# Design review: a minibinder against secondary thiamine-phosphate synthase enzyme

The target is a secondary thiamine-phosphate synthase enzyme, or possibly one domain of it.

Target sequence: MATHQDRIELSTDGHRDMHDLTASVTEVVRASGIDAGLVHVHNVGSTGAVGTIEFEPGLQQDLPEQLDALFPPEETYAHEQRWHDGNGHSHLQATTLSPSITVPVGDGAPILGTWQQIFHLECDVKPRERTVVVTVRGD

Starting minibinder, 75 residues: GISPRARRKVARLLRIIRRLERTPPREKERRKALLRRGYRILYRYRVENPRAFRETRRAVVEGLDAAREANERGQ

The two are predicted to dock like this:
Amino acid sequence: MATHQDRIELSTDGHRDMHDLTASVTEVVRASGIDAGLVHVHNVGSTGAVGTIEFEPGLQQDLPEQLDALFPPEETYAHEQRWHDGNGHSHLQATTLSPSITVPVGDGAPILGTWQQIFHLECDVKPRERTVVVTVRGD
Amino acid sequence: GISPRARRKVARLLRIIRRLERTPPREKERRKALLRRGYRILYRYRVENPRAFRETRRAVVEGLDAAREANERGQ
Repeated sequence: MATHQDRIELSTDGHRDMHDLTASVTEVVRASGIDAGLVHVHNVGSTGAVGTIEFEPGLQQDLPEQLDALFPPEETYAHEQRWHDGNGHSHLQATTLSPSITVPVGDGAPILGTWQQIFHLECDVKPRERTVVVTVRGD
Repeated sequence: GISPRARRKVARLLRIIRRLERTPPREKERRKALLRRGYRILYRYRVENPRAFRETRRAVVEGLDAAREANERGQ
């Protein structure tokens, strides 16, 4: 049982900006030398999310629109009464989706469906520099 | 330059921002409707015209953000 950890750095444009992390995560798994196990993908921060989606332009429009329907940016949140950043919706969106996922590893790669990519979602309103920690554990 | 389609999206966003600037903060429901429409157009613009979006981001994103922040402060 071995553990390998690396970081993906990305710049986001704020406002539900989405990035496909699949190639970068796959490379971390390959570089780890681990053939079978798990890969954990984690956004460092409370306003970024990680998950899987079919990474195509329609869903890249639909997901932000649906998150805004659930947690509208135009509403007032208790978080904003205490802090100056105006991003209560950003925290709620990110928490609801989760900052991290675990994907099984087999044959030295993440086990993903044909139409399934690992995404990063920027839930904050400002452009951000994000660190995503990728941890591979297995044999 | 940006494409005619991208210019139309920017023009629509700027019109919404201008309306928000002229809409009193106490008209909260009207301001919320304008902001919701603005963000919807913004997401579509970024996906369809990502290069143009990055070139125009300051004008369209910061304008909407300023209007949203003013609404939350209860101007």

The site on the target is largely acidic. It includes the segment from D13 to D17, a helical stretch from P57 to D68, and loops at P72 to T76, H84 to G86 and around P127. The binder faces it mainly with helices 2 and 3.

Every gain, loss or tie below, like every structure, is computed rather than measured. Each variant is made from the parent, meaning the best design so far.

## 1. R68A

Binder R68, in helix 3, lies against target P73 and E74 and hydrogen-bonds to the backbone of G86. With alanine here, the design is predicted to bind worse, and the replacement is dropped. The variant cannot be placed reliably on the target, plausibly because a methyl group has neither the reach nor the hydrogen-bond donors of arginine.

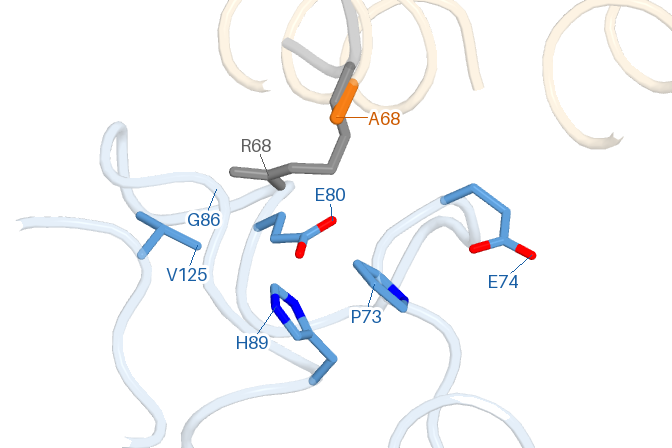
R68A laid onto the parent's pose, with the old side chain gray, the new one orange and target residues including P73, E74 and G86 blue. Here and below, any dashes link polar atoms that lie close in one sampled model; some don't hold up in repeat predictions, and the text doesn't count them.

## 2. E72F

Phenylalanine replaces binder E72, a helix 3 residue that sits near the like charge of target E80. Predicted affinity increases, and this variant becomes the parent. F72 rests on target T76 and G86. Elsewhere, binder D65 gains packing against target H15, while binder R68 leaves target E74. The benefit may come from relieved repulsion, added packing or both.

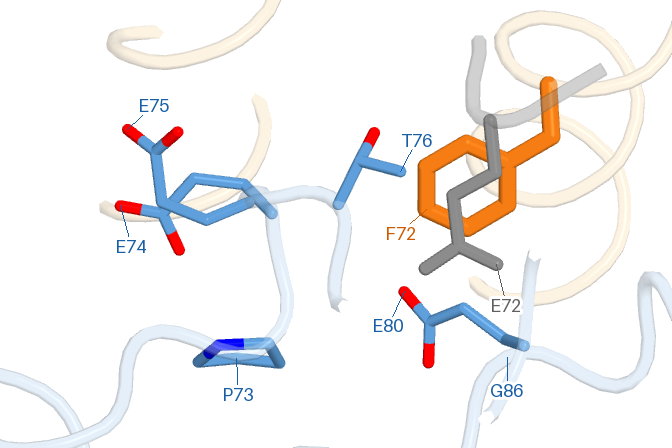
E72F among target residues including T76, E80 and G86.

## 3. R37E

This replacement reverses the charge of binder R37, a helix 2 residue with no lasting target contact. The variant ranks about level with the parent, which stays. E37 also remains clear of the target, which probably explains the tolerance. A new hydrogen bond from binder Q75 to target T76 brings no evident benefit.

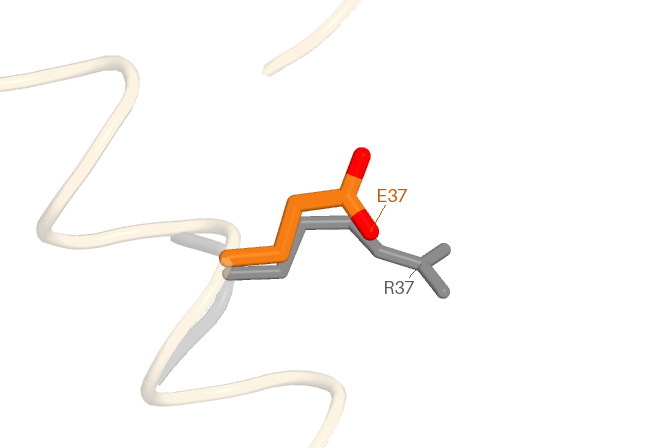
R37E, with no target residue near enough to draw.

## 4. R44G

Binder R44, in helix 2, leans on target Q61, and glycine removes its side chain altogether. Predicted binding is essentially unchanged, and the replacement is not kept. G44 only grazes Q61, while binder R40 gains a salt bridge to target E65. Either the old contact matters little or the new bridge offsets its loss.

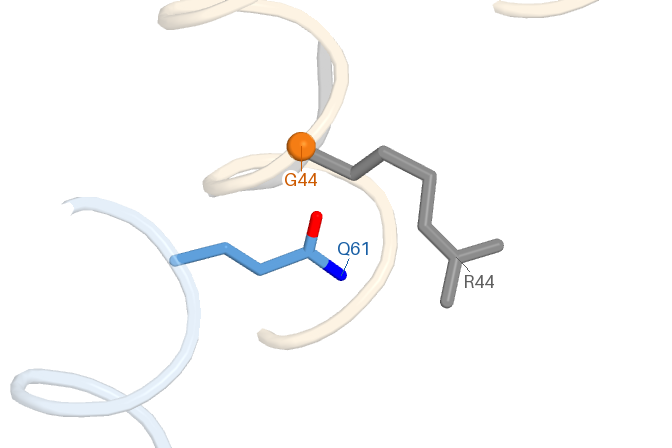
R44G beside target Q61.

## 5. N71H

Histidine replaces binder N71, which makes no persistent target contact from helix 3. The two designs perform alike in silico, so the parent stands. H71 brushes target E74 and binder F72 gains contact with it, but binder D65 loses its packing on target H15. These small shifts may cancel.

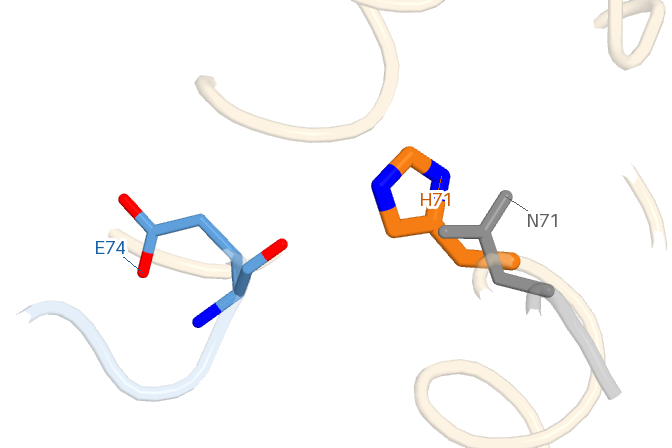
N71H next to target E74.

## 6. Y39R and R46K

Both replacements fall in binder helix 2. Y39 lies against target H15 and P73. R46 hydrogen-bonds to the backbone of target G14, H15 and R16, and meets D17 through packing and a salt bridge.

The variant ranks far worse and is set aside. No dependable bound arrangement emerges. Lysine keeps the charge at 46 but lacks arginine's broad array of donors, and arginine at 39 gives up an aromatic ring. Either loss could be responsible.

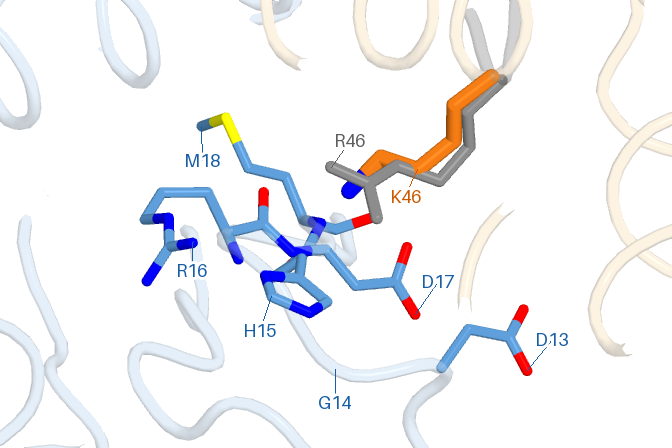
R46K laid onto the parent's pose, near target D13 through M18.

## 7. F53S

Binder F53, in the loop between helices 2 and 3, touches target D13. Replacing it with serine is predicted to improve binding greatly, and the variant is the new parent.

S53 itself has no steady partner on the target. Binder R36 trades packing on target E74 for packing and a backbone hydrogen bond at target D68. Target H15 gains packing from binder L42 and loses it from binder Y43 and D65. Removing the bulky ring may let the helices settle more favorably, though the contacts do not clearly explain so large a gain.

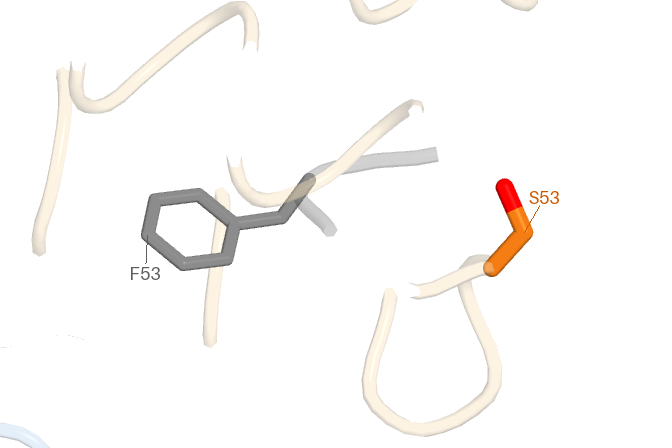
F53S with the old binder laid onto the new pose and no target residue close enough to show.

## 8. E69R

Binder E69, in helix 3, sits near the similarly charged target D85, and arginine reverses its sign. Predicted affinity decreases sharply, so glutamate stays. R69 hydrogen-bonds to the D85 backbone but approaches the positive target K126. Binder L42, L64 and R68 all lose their packing on target H15, although new contacts form at target S11, D13 and P73. The likely costs are a fresh repulsion and a looser fit around H15.

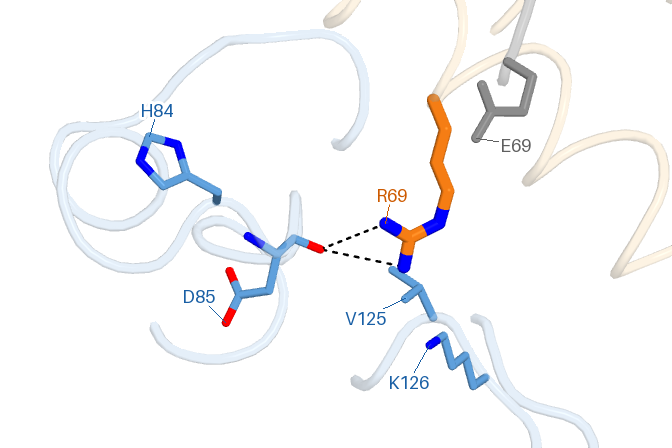
E69R with target H84, D85, V125 and K126.

## 9. R46P

Proline replaces binder R46, which in this parent hydrogen-bonds to the backbone of target G14 and H15 and pairs with D17. The variant underperforms severely in silico and is discarded. Its position on the target is uncertain. Proline cannot make those bonds and also tends to disrupt a helix, so both effects may contribute.

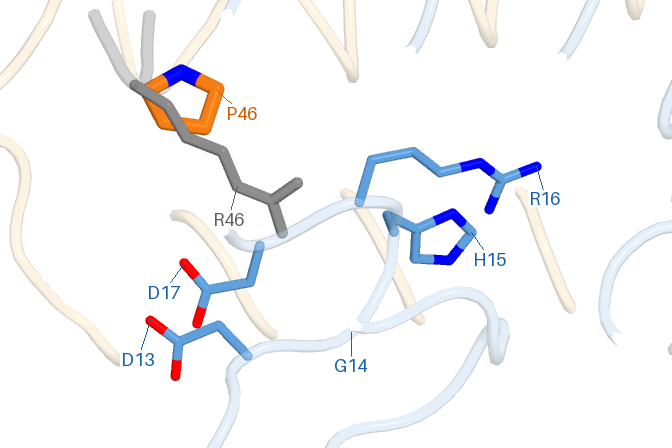
R46P facing target D13 through D17.

## 10. I17A and N71H

Binder I17, in helix 1, has no stable target contact, while binder N71 now just reaches target E74. Together, alanine and histidine are predicted to improve binding, and both are carried forward.

A17 still makes no steady contact. H71 packs against E74 and hydrogen-bonds to its backbone, while binder R36 releases target D68. The histidine contacts are a tempting explanation, but N71H alone is neutral on an earlier parent and I17A is not tested alone, so neither can take the credit.

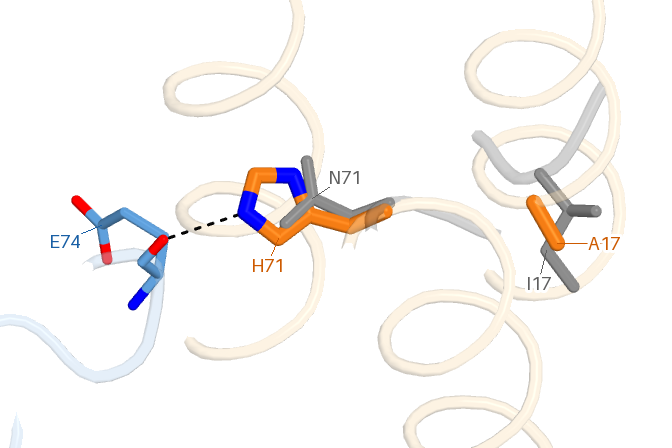
N71H and I17A, with target E74 drawn.

## 11. R36K and R68F

Binder R36, in helix 2, forms a salt bridge with target E74. Binder R68 now rests on target H15 and V125 and hydrogen-bonds to the backbone of D85 and G86. With lysine and phenylalanine in their places, the design is predicted to bind far worse, and the parent is retained.

No reliable complex is obtained. Phenylalanine cannot supply the side-chain hydrogen bonds, which fits the result for R68A, but R36K may share the blame.

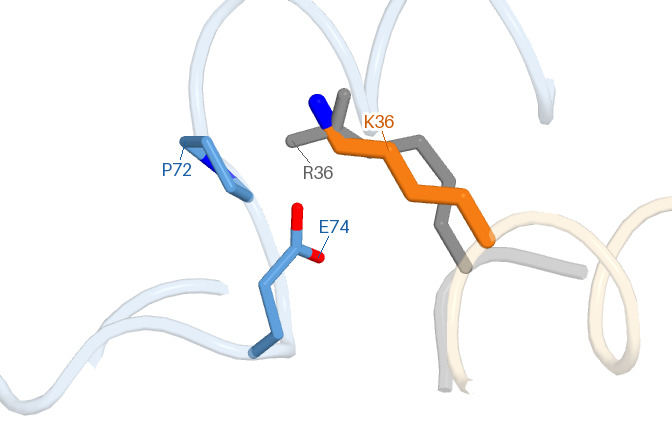
R36K laid onto the parent's pose, near target P72 and E74.

## 12. Y39I and Y43R

Isoleucine and arginine replace two tyrosines of binder helix 2. Y39 contacts target H15 and P73. Y43 lies across target R16, P64, E65 and D68, with hydrogen bonds to R16 and D68. The pair is predicted to impair binding greatly and is not adopted.

I39 keeps P73 but loses H15. R43 touches target Q61 and E65 and forms a salt bridge with D68, giving up R16 and P64. Binder R40 also loses target E65. An added charge pair apparently cannot make up for the fit of the rings, though the two replacements are not separated.

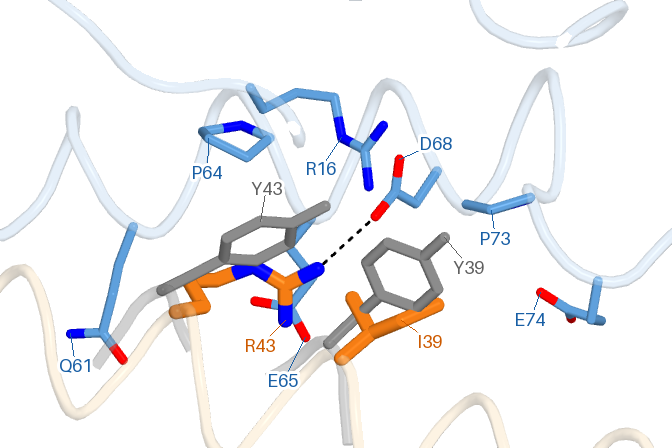
Y43R and Y39I among target residues including R16, P64, D68 and P73.

## 13. H71F

Phenylalanine replaces binder H71, which sits against target E74 and bonds to its backbone. Predicted affinity holds about steady, and histidine is kept. F71 preserves the packing without the hydrogen bond, suggesting that this bond is dispensable when a ring remains.

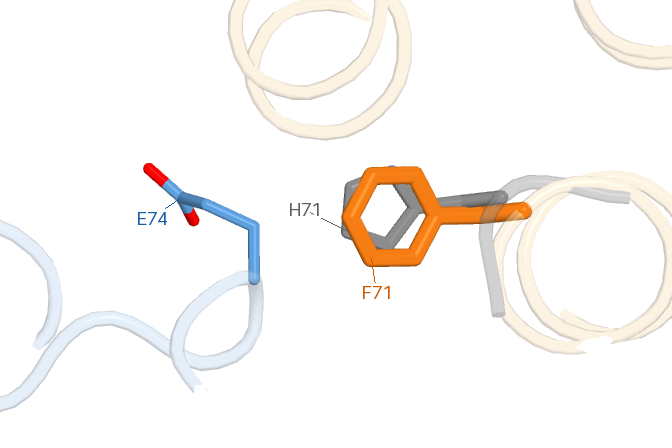
H71F alongside target E74.

## 14. K32N

Binder K32, in helix 2, touches target E74 and E75 and forms a salt bridge with E75. The asparagine variant ranks about the same, leaving the parent in place. N32 still touches E74 and hydrogen-bonds to E75, and binder R36 regains target D68. A neutral polar group seems sufficient here.

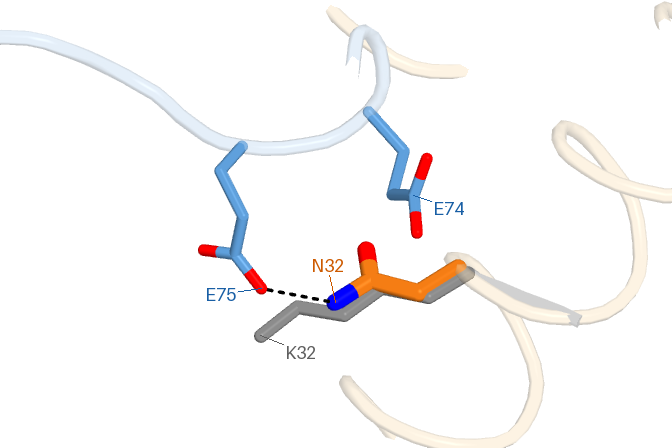
K32N with target E74 and E75.

## 15. R58M

Methionine replaces binder R58, a helix 3 residue resting on target P127. There is no appreciable change in silico, and arginine stays. M58 keeps P127 and also reaches target D13, so a long side chain probably serves here with or without a charge.

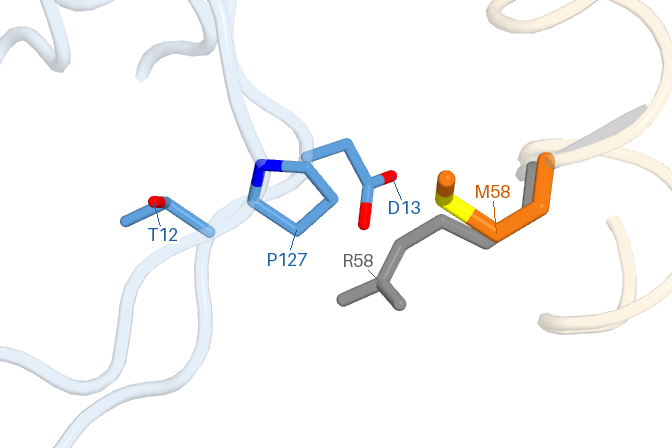
R58M near target T12, D13 and P127.

## 16. L42F

Binder L42, in helix 2, packs against target H15, and phenylalanine enlarges it. This variant ranks worse and is dropped. F42 still meets H15, and binder Y39 gains a hydrogen bond to that histidine, but binder Y43 loses target E65. The larger ring may disturb a close fit, although the contacts give no clear cause.

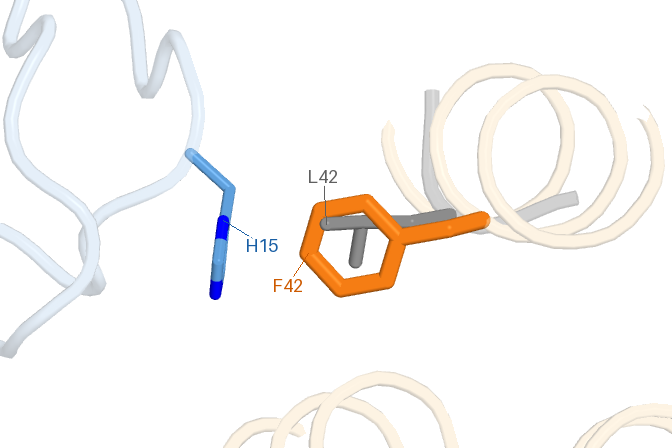
L42F beside target H15.

## 17. R46M and R68M

Methionines replace binder R46, which engages target G14, H15 and D17, and binder R68, which engages target H15, D85, G86 and V125. Predicted affinity decreases steeply, and the parent is unchanged. The variant has no trustworthy placement on the target. Methionine offers length without charge or hydrogen-bond donors, which suggests that the polar tip of at least one arginine matters.

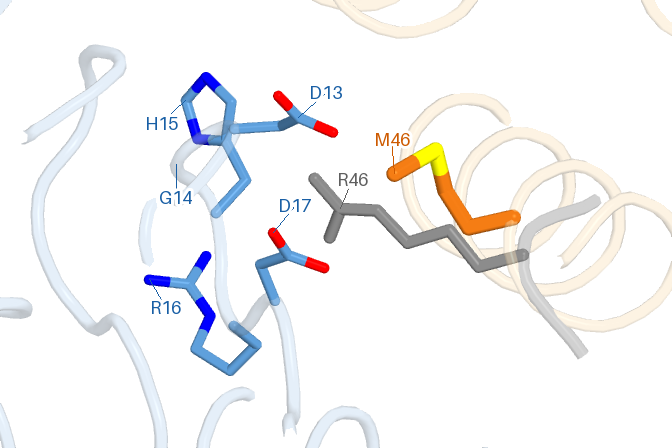
R46M laid onto the parent's pose, facing target D13 through D17.

## The final design

The best design is variant 10, which carries I17A, F53S, N71H and E72F. It ranks far better than the start, and its interface is predicted with confidence.

Final sequence: GISPRARRKVARLLRIARRLERTPPREKERRKALLRRGYRILYRYRVENPRASRETRRAVVEGLDAAREAHFRGQ

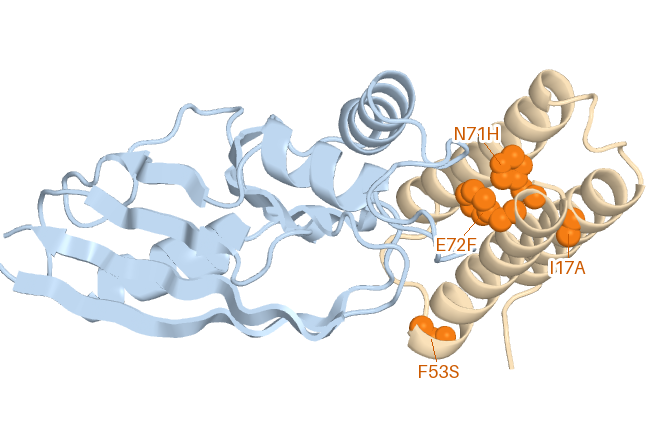
The final complex, with the target pale blue, the binder pale orange and side chains that differ from the start as orange spheres.

## What this target wants from a binder

The predictions favor arginines at binder positions 46 and 68, where they can hydrogen-bond to the target backbone at G14 and H15 and at D85 and G86, respectively. Every variant lacking either underperforms. Tyrosines at binder 39 and 43 also appear preferred, on the evidence of paired replacements. Target H15 is best left surrounded by binder Y39, L42, L64, D65 and R68, with leucine favored over phenylalanine at 42.

Elsewhere on the binder, the predictions favor a small polar serine over phenylalanine at 53, and phenylalanine over glutamate at 72. Histidine and phenylalanine serve about equally at 71, and positions 32, 37, 44 and 58 tolerate the replacements tried.

The models argue against proline at binder 46, and against adding positive charge merely because the site is acidic: the variants that introduce arginine at binder 39, 43 or 69 all rank far worse.